# Mutational analysis of a minibinder against a helix-turn-helix protein

The target is a helix-turn-helix DNA binding protein, or possibly one domain of it.

Target sequence: MNCTKCGQLPKQVRGMCRSCFLADRPWPEQYDEMHAIGRSDWEIAKTMNQDPATFARMAASYGRTLDSVMTQIVRDYRLAKGWAS

Starting binder, 74 residues: SRAIRRFFAFLVYILWIMNSAEFLEEYEYYKEMYKEMLKKASPKEREEAKRLFKRFLRIAKYMFGIDLEEELNN

Co-folded model of the target and the binder:
């Protein structure tokens, strides 16, 4: 009986494997959990598989303030995306 | 200048989409591009480029733990 999201691992919670269930939680729950154990915003964004622009939009939407280095990365990413288009 | 800022923004973008091994394979190419940019830069542009390069090194160390400083001190 496999996960309804990925189809590759056994069901464990609400029809999903553990990793799909954890990834299905609301953005602020995932961010705050990782932030509380000392993860940097960079590490959190990579763990959530979110590009810097999307990650920044989500953080702003939920009122979370990113560290200064991640803020600079977001700015550069947006500029480079505009240049590359 | 806008061109200098765009060059370094591009490098940060590359750091985001590449892993450290992929980036290091192409680092010499980017380093040569930086050197060519400096040869054509005005004194004001050279100072801006040096400032932005130091910022880039900090970001690279933050992301990958890579110390690229020694490649440009010579």
């Amino acid at each position: 009986m496999n996960c309804t999201k990925c189809g590759q691992l056994p069901k464990q919670v609400r029809g999903m494997c553990r990793s799909c269930f954890l990834a299905d939680r609301p953005w602020p729950e995932q961010y705050d959990e990782m932030h509380a154990i000392g993860r940097s915003d960079w590490e959190i964004a990579k763990t959530m598989n979110q590009d810097p622009a999307t990650f920044a939009r989500m953080a702003a939407s939920y009122g979370r303030t990113l560290d200064s280095v991640m803020t600079q990365i977001v700015r550069d990413y947006r500029l480079a995306k505009g240049w590359a288009s | 200048s806008r061109a200098i800022r765009r060059f370094f923004a591009f490098l940060v973008y590359i750091l985001w989409i590449m892993n450290s091994a992929e980036f290091l394979e192409e680092y010499e190419y980017y380093k040569e591009m930086y050197k060519e940019m400096l040869k054509k830069a005005s004194p004001k542009e050279r100072e801006e480029a040096k400032r932005l390069f130091k910022r880039f090194l900090r970001i690279a160390k933050y992301m990958f733990g890579i110390d690229l400083e020694e490649e440009l001190n010579n």

The site is largely helical. It combines the target's nonpolar and aromatic W42, V69, I73, Y77, L79 and W83 with charged residues such as K46 and D76, and the binder meets it with helices 1 and 3. All structures and outcomes here are computed rather than measured, with binding predicted from a model's score for the interface.

## R6L and Y62E

In the starting binder, R6 on helix 1 rests against target W83. Y62 on helix 3 contacts target S40, W42, V69 and I73, and hydrogen-bonds to D67 and the W42 backbone. The double mutant is far superior by the score, and both mutations are carried forward.

L6 contacts target L79 as well as W83, whereas E62 only grazes W42 and V69. Binder W16 trades target D51 for I73. Leucine plausibly suits its nonpolar neighbours better than arginine, but neither mutation is isolated, and the contacts do not explain why the tyrosine can be spared.

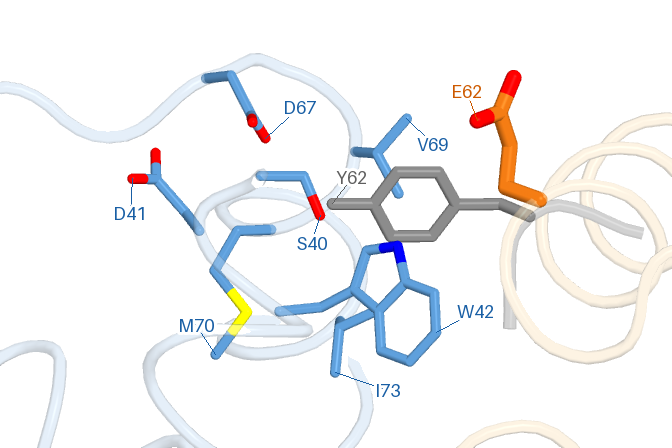
Y62E near target W42, D67 and V69, with the old side chain gray, the new one orange and target residues blue. These views use one predicted model apiece and draw its polar contacts as dashes; a bond that most other predictions lack is treated as absent in the text.

## L6M, R55K and M63L

Binder L6 lies against target L79 and W83. On helix 3, R55 hydrogen-bonds to target Q72 and forms a salt bridge with D76, while M63 contacts target W42 and I73. By the score, this mutant is far inferior to the best design so far and is dropped. It has no reliably predicted binding position. Lysine may fail to reproduce arginine's polar contacts, although either change in nonpolar shape could also be responsible.

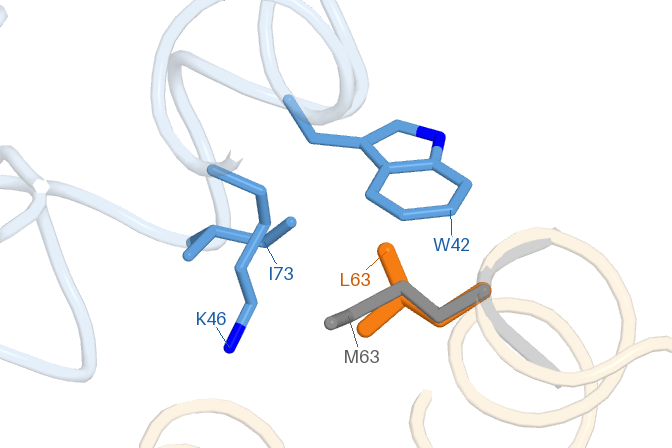
M63L, overlaid on the earlier design's pose, beside target W42, K46 and I73.

## E48L

Binder E48, on helix 3, makes no lasting contact with the target. Leucine leaves the score essentially unchanged and is not kept. It too stays clear of the target, which probably explains the indifference.

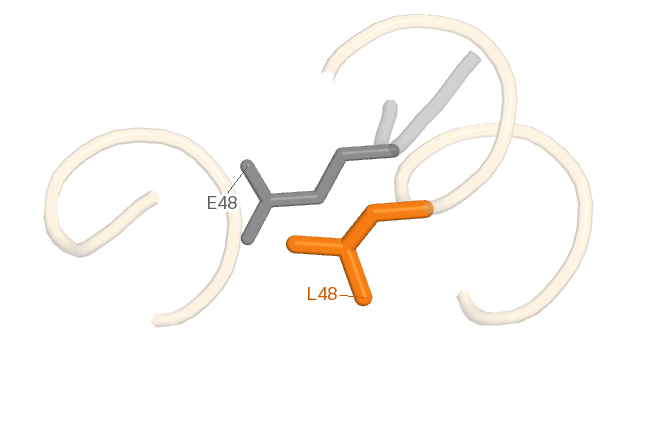
E48L, with no target residue near enough to draw.

## V12K, Y13H and E62M

On helix 1, V12 contacts target I73 and D76, and Y13 lies against target Y77, A80 and K81. Binder E62 brushes target W42 and V69. The mutant proves far inferior by the score and is discarded. Its placement is uncertain. A lysine forced against target I73, or a smaller ring at position 13, could disrupt packing, but the three effects cannot be separated.

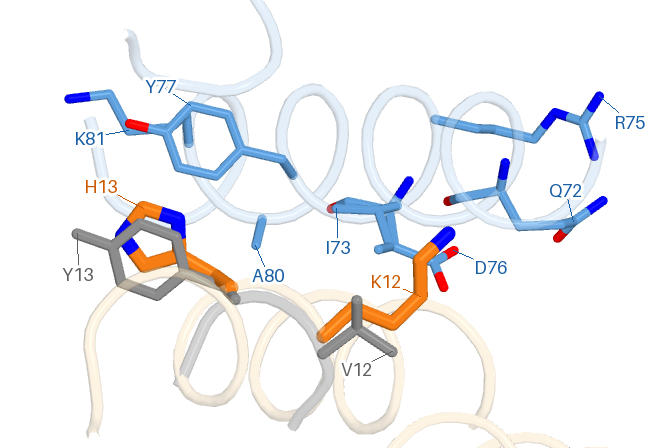
Y13H and V12K, superimposed on the earlier pose, with target I73, D76, Y77, A80 and K81.

## Y13W and E62R

This mutant enlarges the ring that meets target Y77, A80 and K81, and reverses the charge beside target W42 and V69. Far inferior by the score, it is also set aside. No dependable complex emerges. Tryptophan may be too bulky here, or a positive charge at position 62 may be unfavorable.

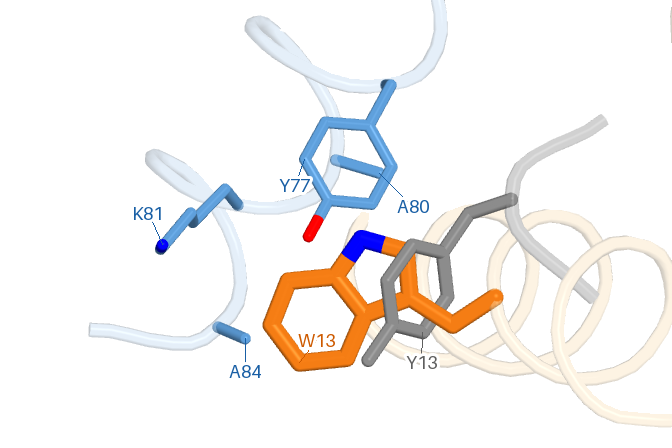
Y13W among target Y77, A80, K81 and A84.

## R5L, F10Y and R58W

On helix 1, R5 grazes target L79 and F10 rests on target W83. On helix 3, R58 only just reaches target S68 and V69. The combination is superior by the score and becomes the best design so far.

L5 now sits against target L79 and W58 against target S68 and V69, while Y10 merely brushes target A80. Binder I59 gains target Q72, and binder L6 loses target L79. Replacing two loosely engaged arginines with nonpolar side chains probably extends the packed surface, though this mutant cannot apportion the credit.

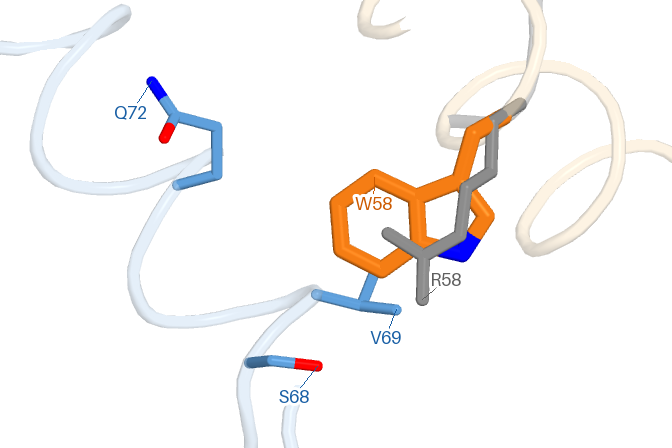
R58W beside target S68, V69 and Q72.

## A9Q

Binder A9, on helix 1, sits against target D76 and L79. With glutamine, the design is far inferior by the score, so alanine stays.

Q9 keeps both contacts and adds a hydrogen bond to target D76. Binder Y13, W16 and E62 also gain contacts, but binder L5 loses target L79. More contacts therefore need not mean better predicted binding. The longer side chain may crowd a place where the helices approach closely.

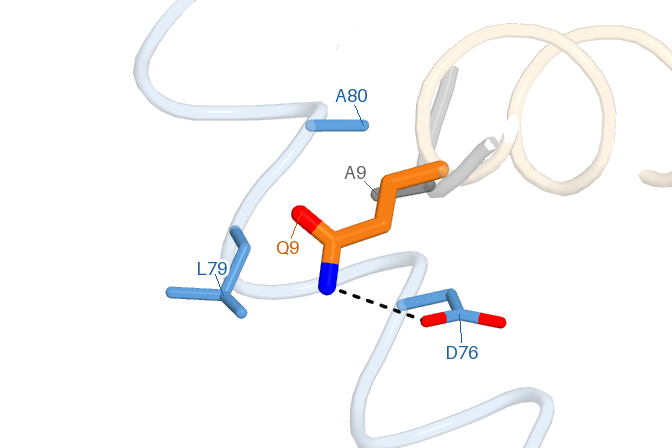
A9Q with target D76, L79 and A80.

## Y10F, V12I and S20P

Binder Y10 skims target A80, binder V12 contacts target I73 and D76, and S20 on helix 2 has no stable target contact. The score marks this mutant as far inferior, and it is not retained. The model cannot place it with confidence. Phenylalanine at position 10 is accommodated in earlier designs, so suspicion falls more on the extra bulk of isoleucine or on proline's restriction of the backbone.

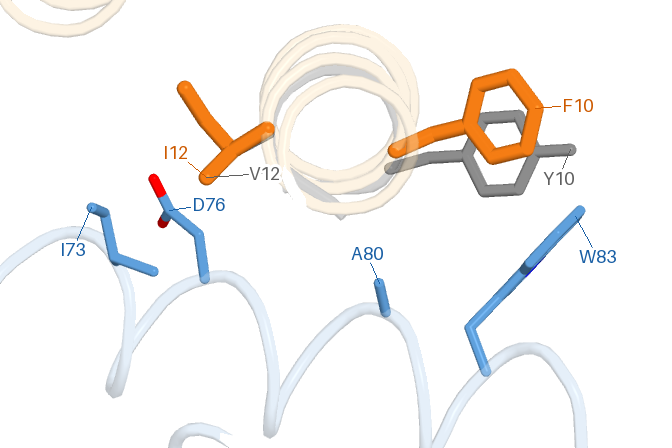
V12I and Y10F near target I73, D76, A80 and W83.

## I17D

Binder I17, on helix 1, has no consistent partner on the target. The aspartate mutant is superior by the score and is carried forward. D17 makes only glancing contact with target K46. Attraction between opposite charges, which needs no tight packing, is a plausible reason, although no salt bridge is seen.

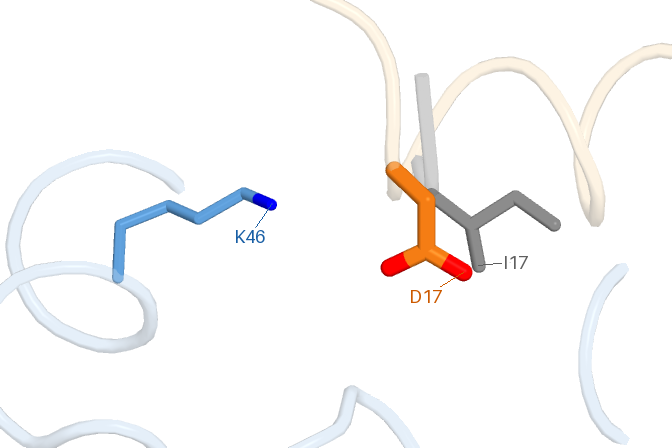
I17D beside target K46.

## W58R

In the best design so far, W58 covers target S68, V69 and Q72. Restoring the original arginine gives a mutant inferior by the score, and tryptophan remains. R58 holds no persistent contact. This single mutation isolates a contribution from W58, probably because its broad, rigid ring covers surface that a flexible charged chain leaves exposed.

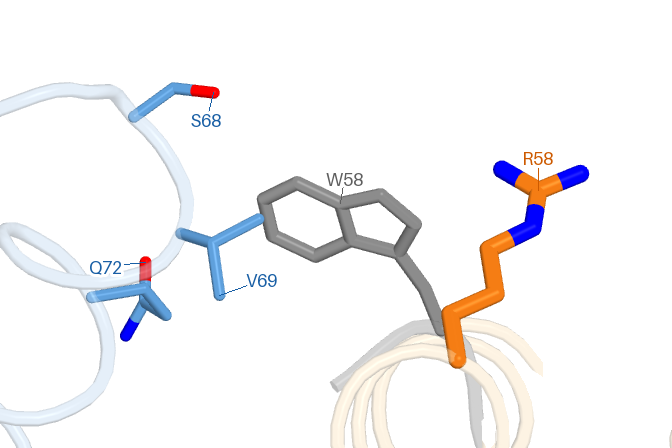
W58R with target S68, V69 and Q72.

## E47K

Binder E47 lies on helix 3, away from the interface. Reversing its charge makes no appreciable difference to the score, and glutamate stays. K47 likewise finds no partner, so the position is presumably too remote to matter.

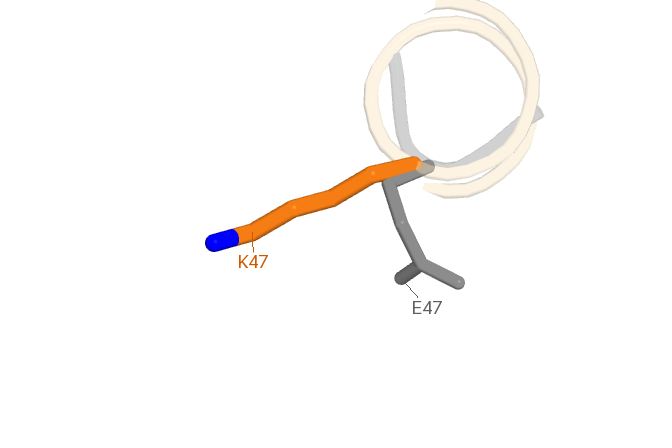
E47K, with no target residue within drawing range.

## R55L and M63I

Binder R55 contacts target Q72 and pairs with D76, while binder M63 rests on target W42. By the score the double mutant is far inferior, and it is abandoned. Its binding geometry is unresolved. Leucine cannot form the salt bridge, a likely cost, but branched isoleucine may also fit target W42 less well than flexible methionine.

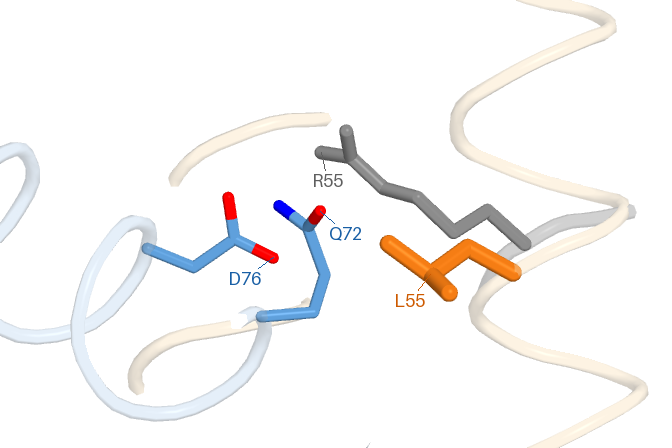
R55L, placed on the earlier design's pose, with target Q72 and D76.

## Y10H and E26A

Binder Y10 lightly touches target A80, and E26 on helix 2 has no regular target contact. The mutant scores about level with the best design so far, and neither mutation is adopted. H10 touches target A80 just as lightly and A26 remains unengaged, suggesting that both positions are peripheral.

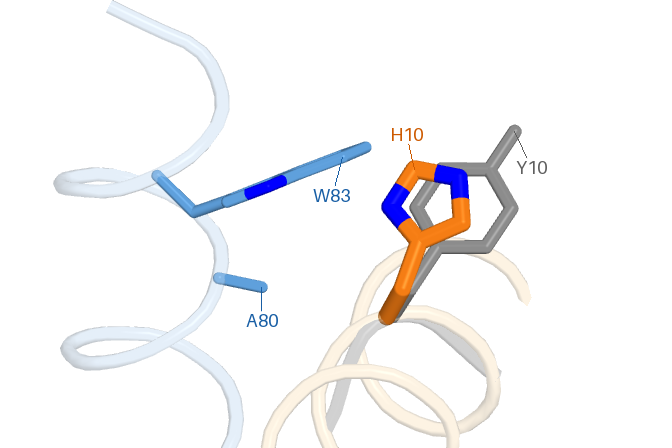
Y10H near target A80 and W83.

## I59A

Binder I59, on helix 3, presses against target Q72 and I73. Shortening it to alanine yields a far inferior mutant by the score, so isoleucine is retained. No trustworthy binding arrangement is predicted. The missing carbons probably leave a gap over target I73, and may also loosen the binder's own helical packing.

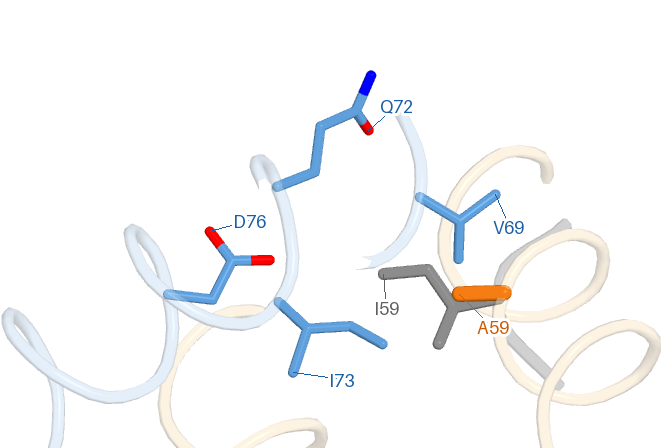
I59A among target V69, Q72, I73 and D76.

## A9N

Asparagine replaces the alanine that faces target D76 and L79. The result is inferior by the score and is not kept. N9 hydrogen-bonds to target D76 and contacts L79 and A80, but binder L5 again loses target L79. Both amides thus add a hydrogen bond at the expense of a neighbour's packing, which suggests that small size matters more here.

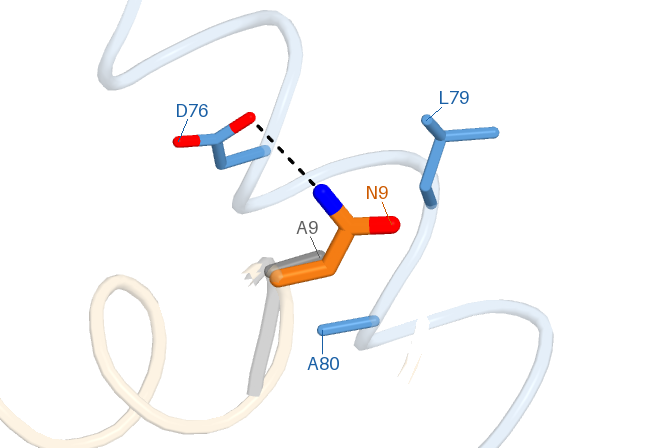
A9N beside target D76, L79 and A80.

## E32R

Binder E32, on helix 2, does not engage the target steadily. The arginine mutant is comparable by the score, and the design stays as it is. R32 gains no lasting contact, consistent with a position outside the interface.

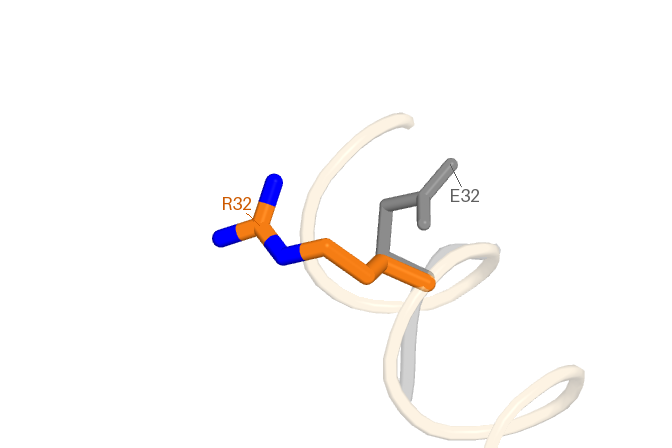
E32R, with no target residue close enough to show.

## Y10H, A21E and W58L

Binder Y10 grazes target A80, A21 on helix 2 lacks a stable target contact, and binder W58 covers target S68, V69 and Q72. This mutant is inferior by the score and is dropped.

H10 still grazes target A80, neither E21 nor L58 engages the target, and binder I59 loses target Q72. Since Y10H is tolerated alongside E26A, and W58R also lowers the score, loss of the tryptophan is the likeliest cause. An effect of A21E cannot be excluded.

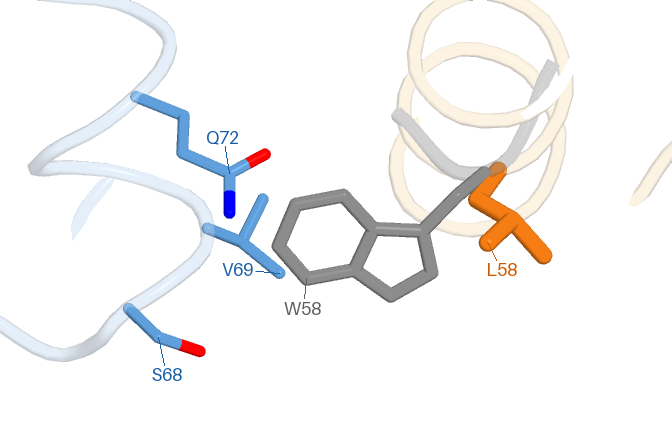
W58L with target S68, V69 and Q72.

## R5L, R6L, F10Y, I17D, R58W and Y62E together

The best design overall carries these six mutations. It is far superior to the starting binder by the score, and its interface is predicted with confidence.

Final sequence: SRAILLFFAYLVYILWDMNSAEFLEEYEYYKEMYKEMLKKASPKEREEAKRLFKRFLWIAKEMFGIDLEEELNN

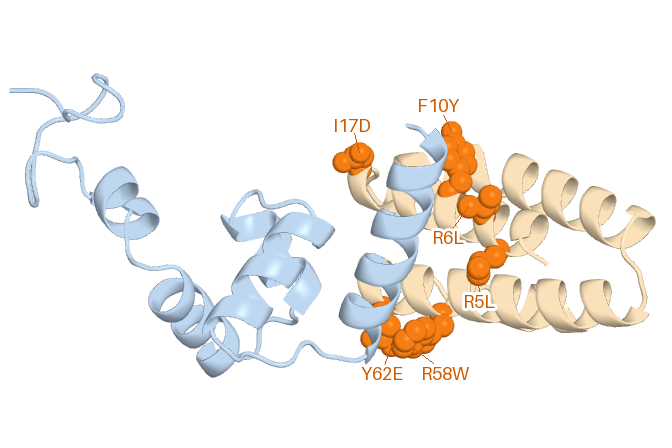
The final complex, with the target pale blue, the binder pale orange and side chains that differ from the start as orange spheres.

## What the predictions favor

The predictions favor a mostly nonpolar face built from two helices. On binder helix 1, leucines at 5 and 6 cover target L79 and W83, and a small alanine at 9 fits against target D76 and L79. Valine at 12 meets target I73, and tyrosine at 13 lies along target Y77, A80 and K81. Binder W16, never mutated, spans target W42, A45, K46, P52, M70 and I73. An aspartate at 17, near target K46, is preferred to isoleucine.

On helix 3, single mutations support a large aromatic ring at 58, over target S68, V69 and Q72, and a substantial aliphatic side chain at 59, over Q72 and I73. Binder R55, paired with target D76, and M63, against target W42, appear worth preserving, although they are only changed in combination, as are binder V12 and Y13. Support for glutamate at 62 is similarly indirect.

The changes to avoid are amides at 9, truncation at 59, loss of the ring at 58, and combinations that disturb 12, 13, 55 or 63. Mutations at binder positions 26, 32, 47 and 48, outside the interface, leave predicted binding about the same.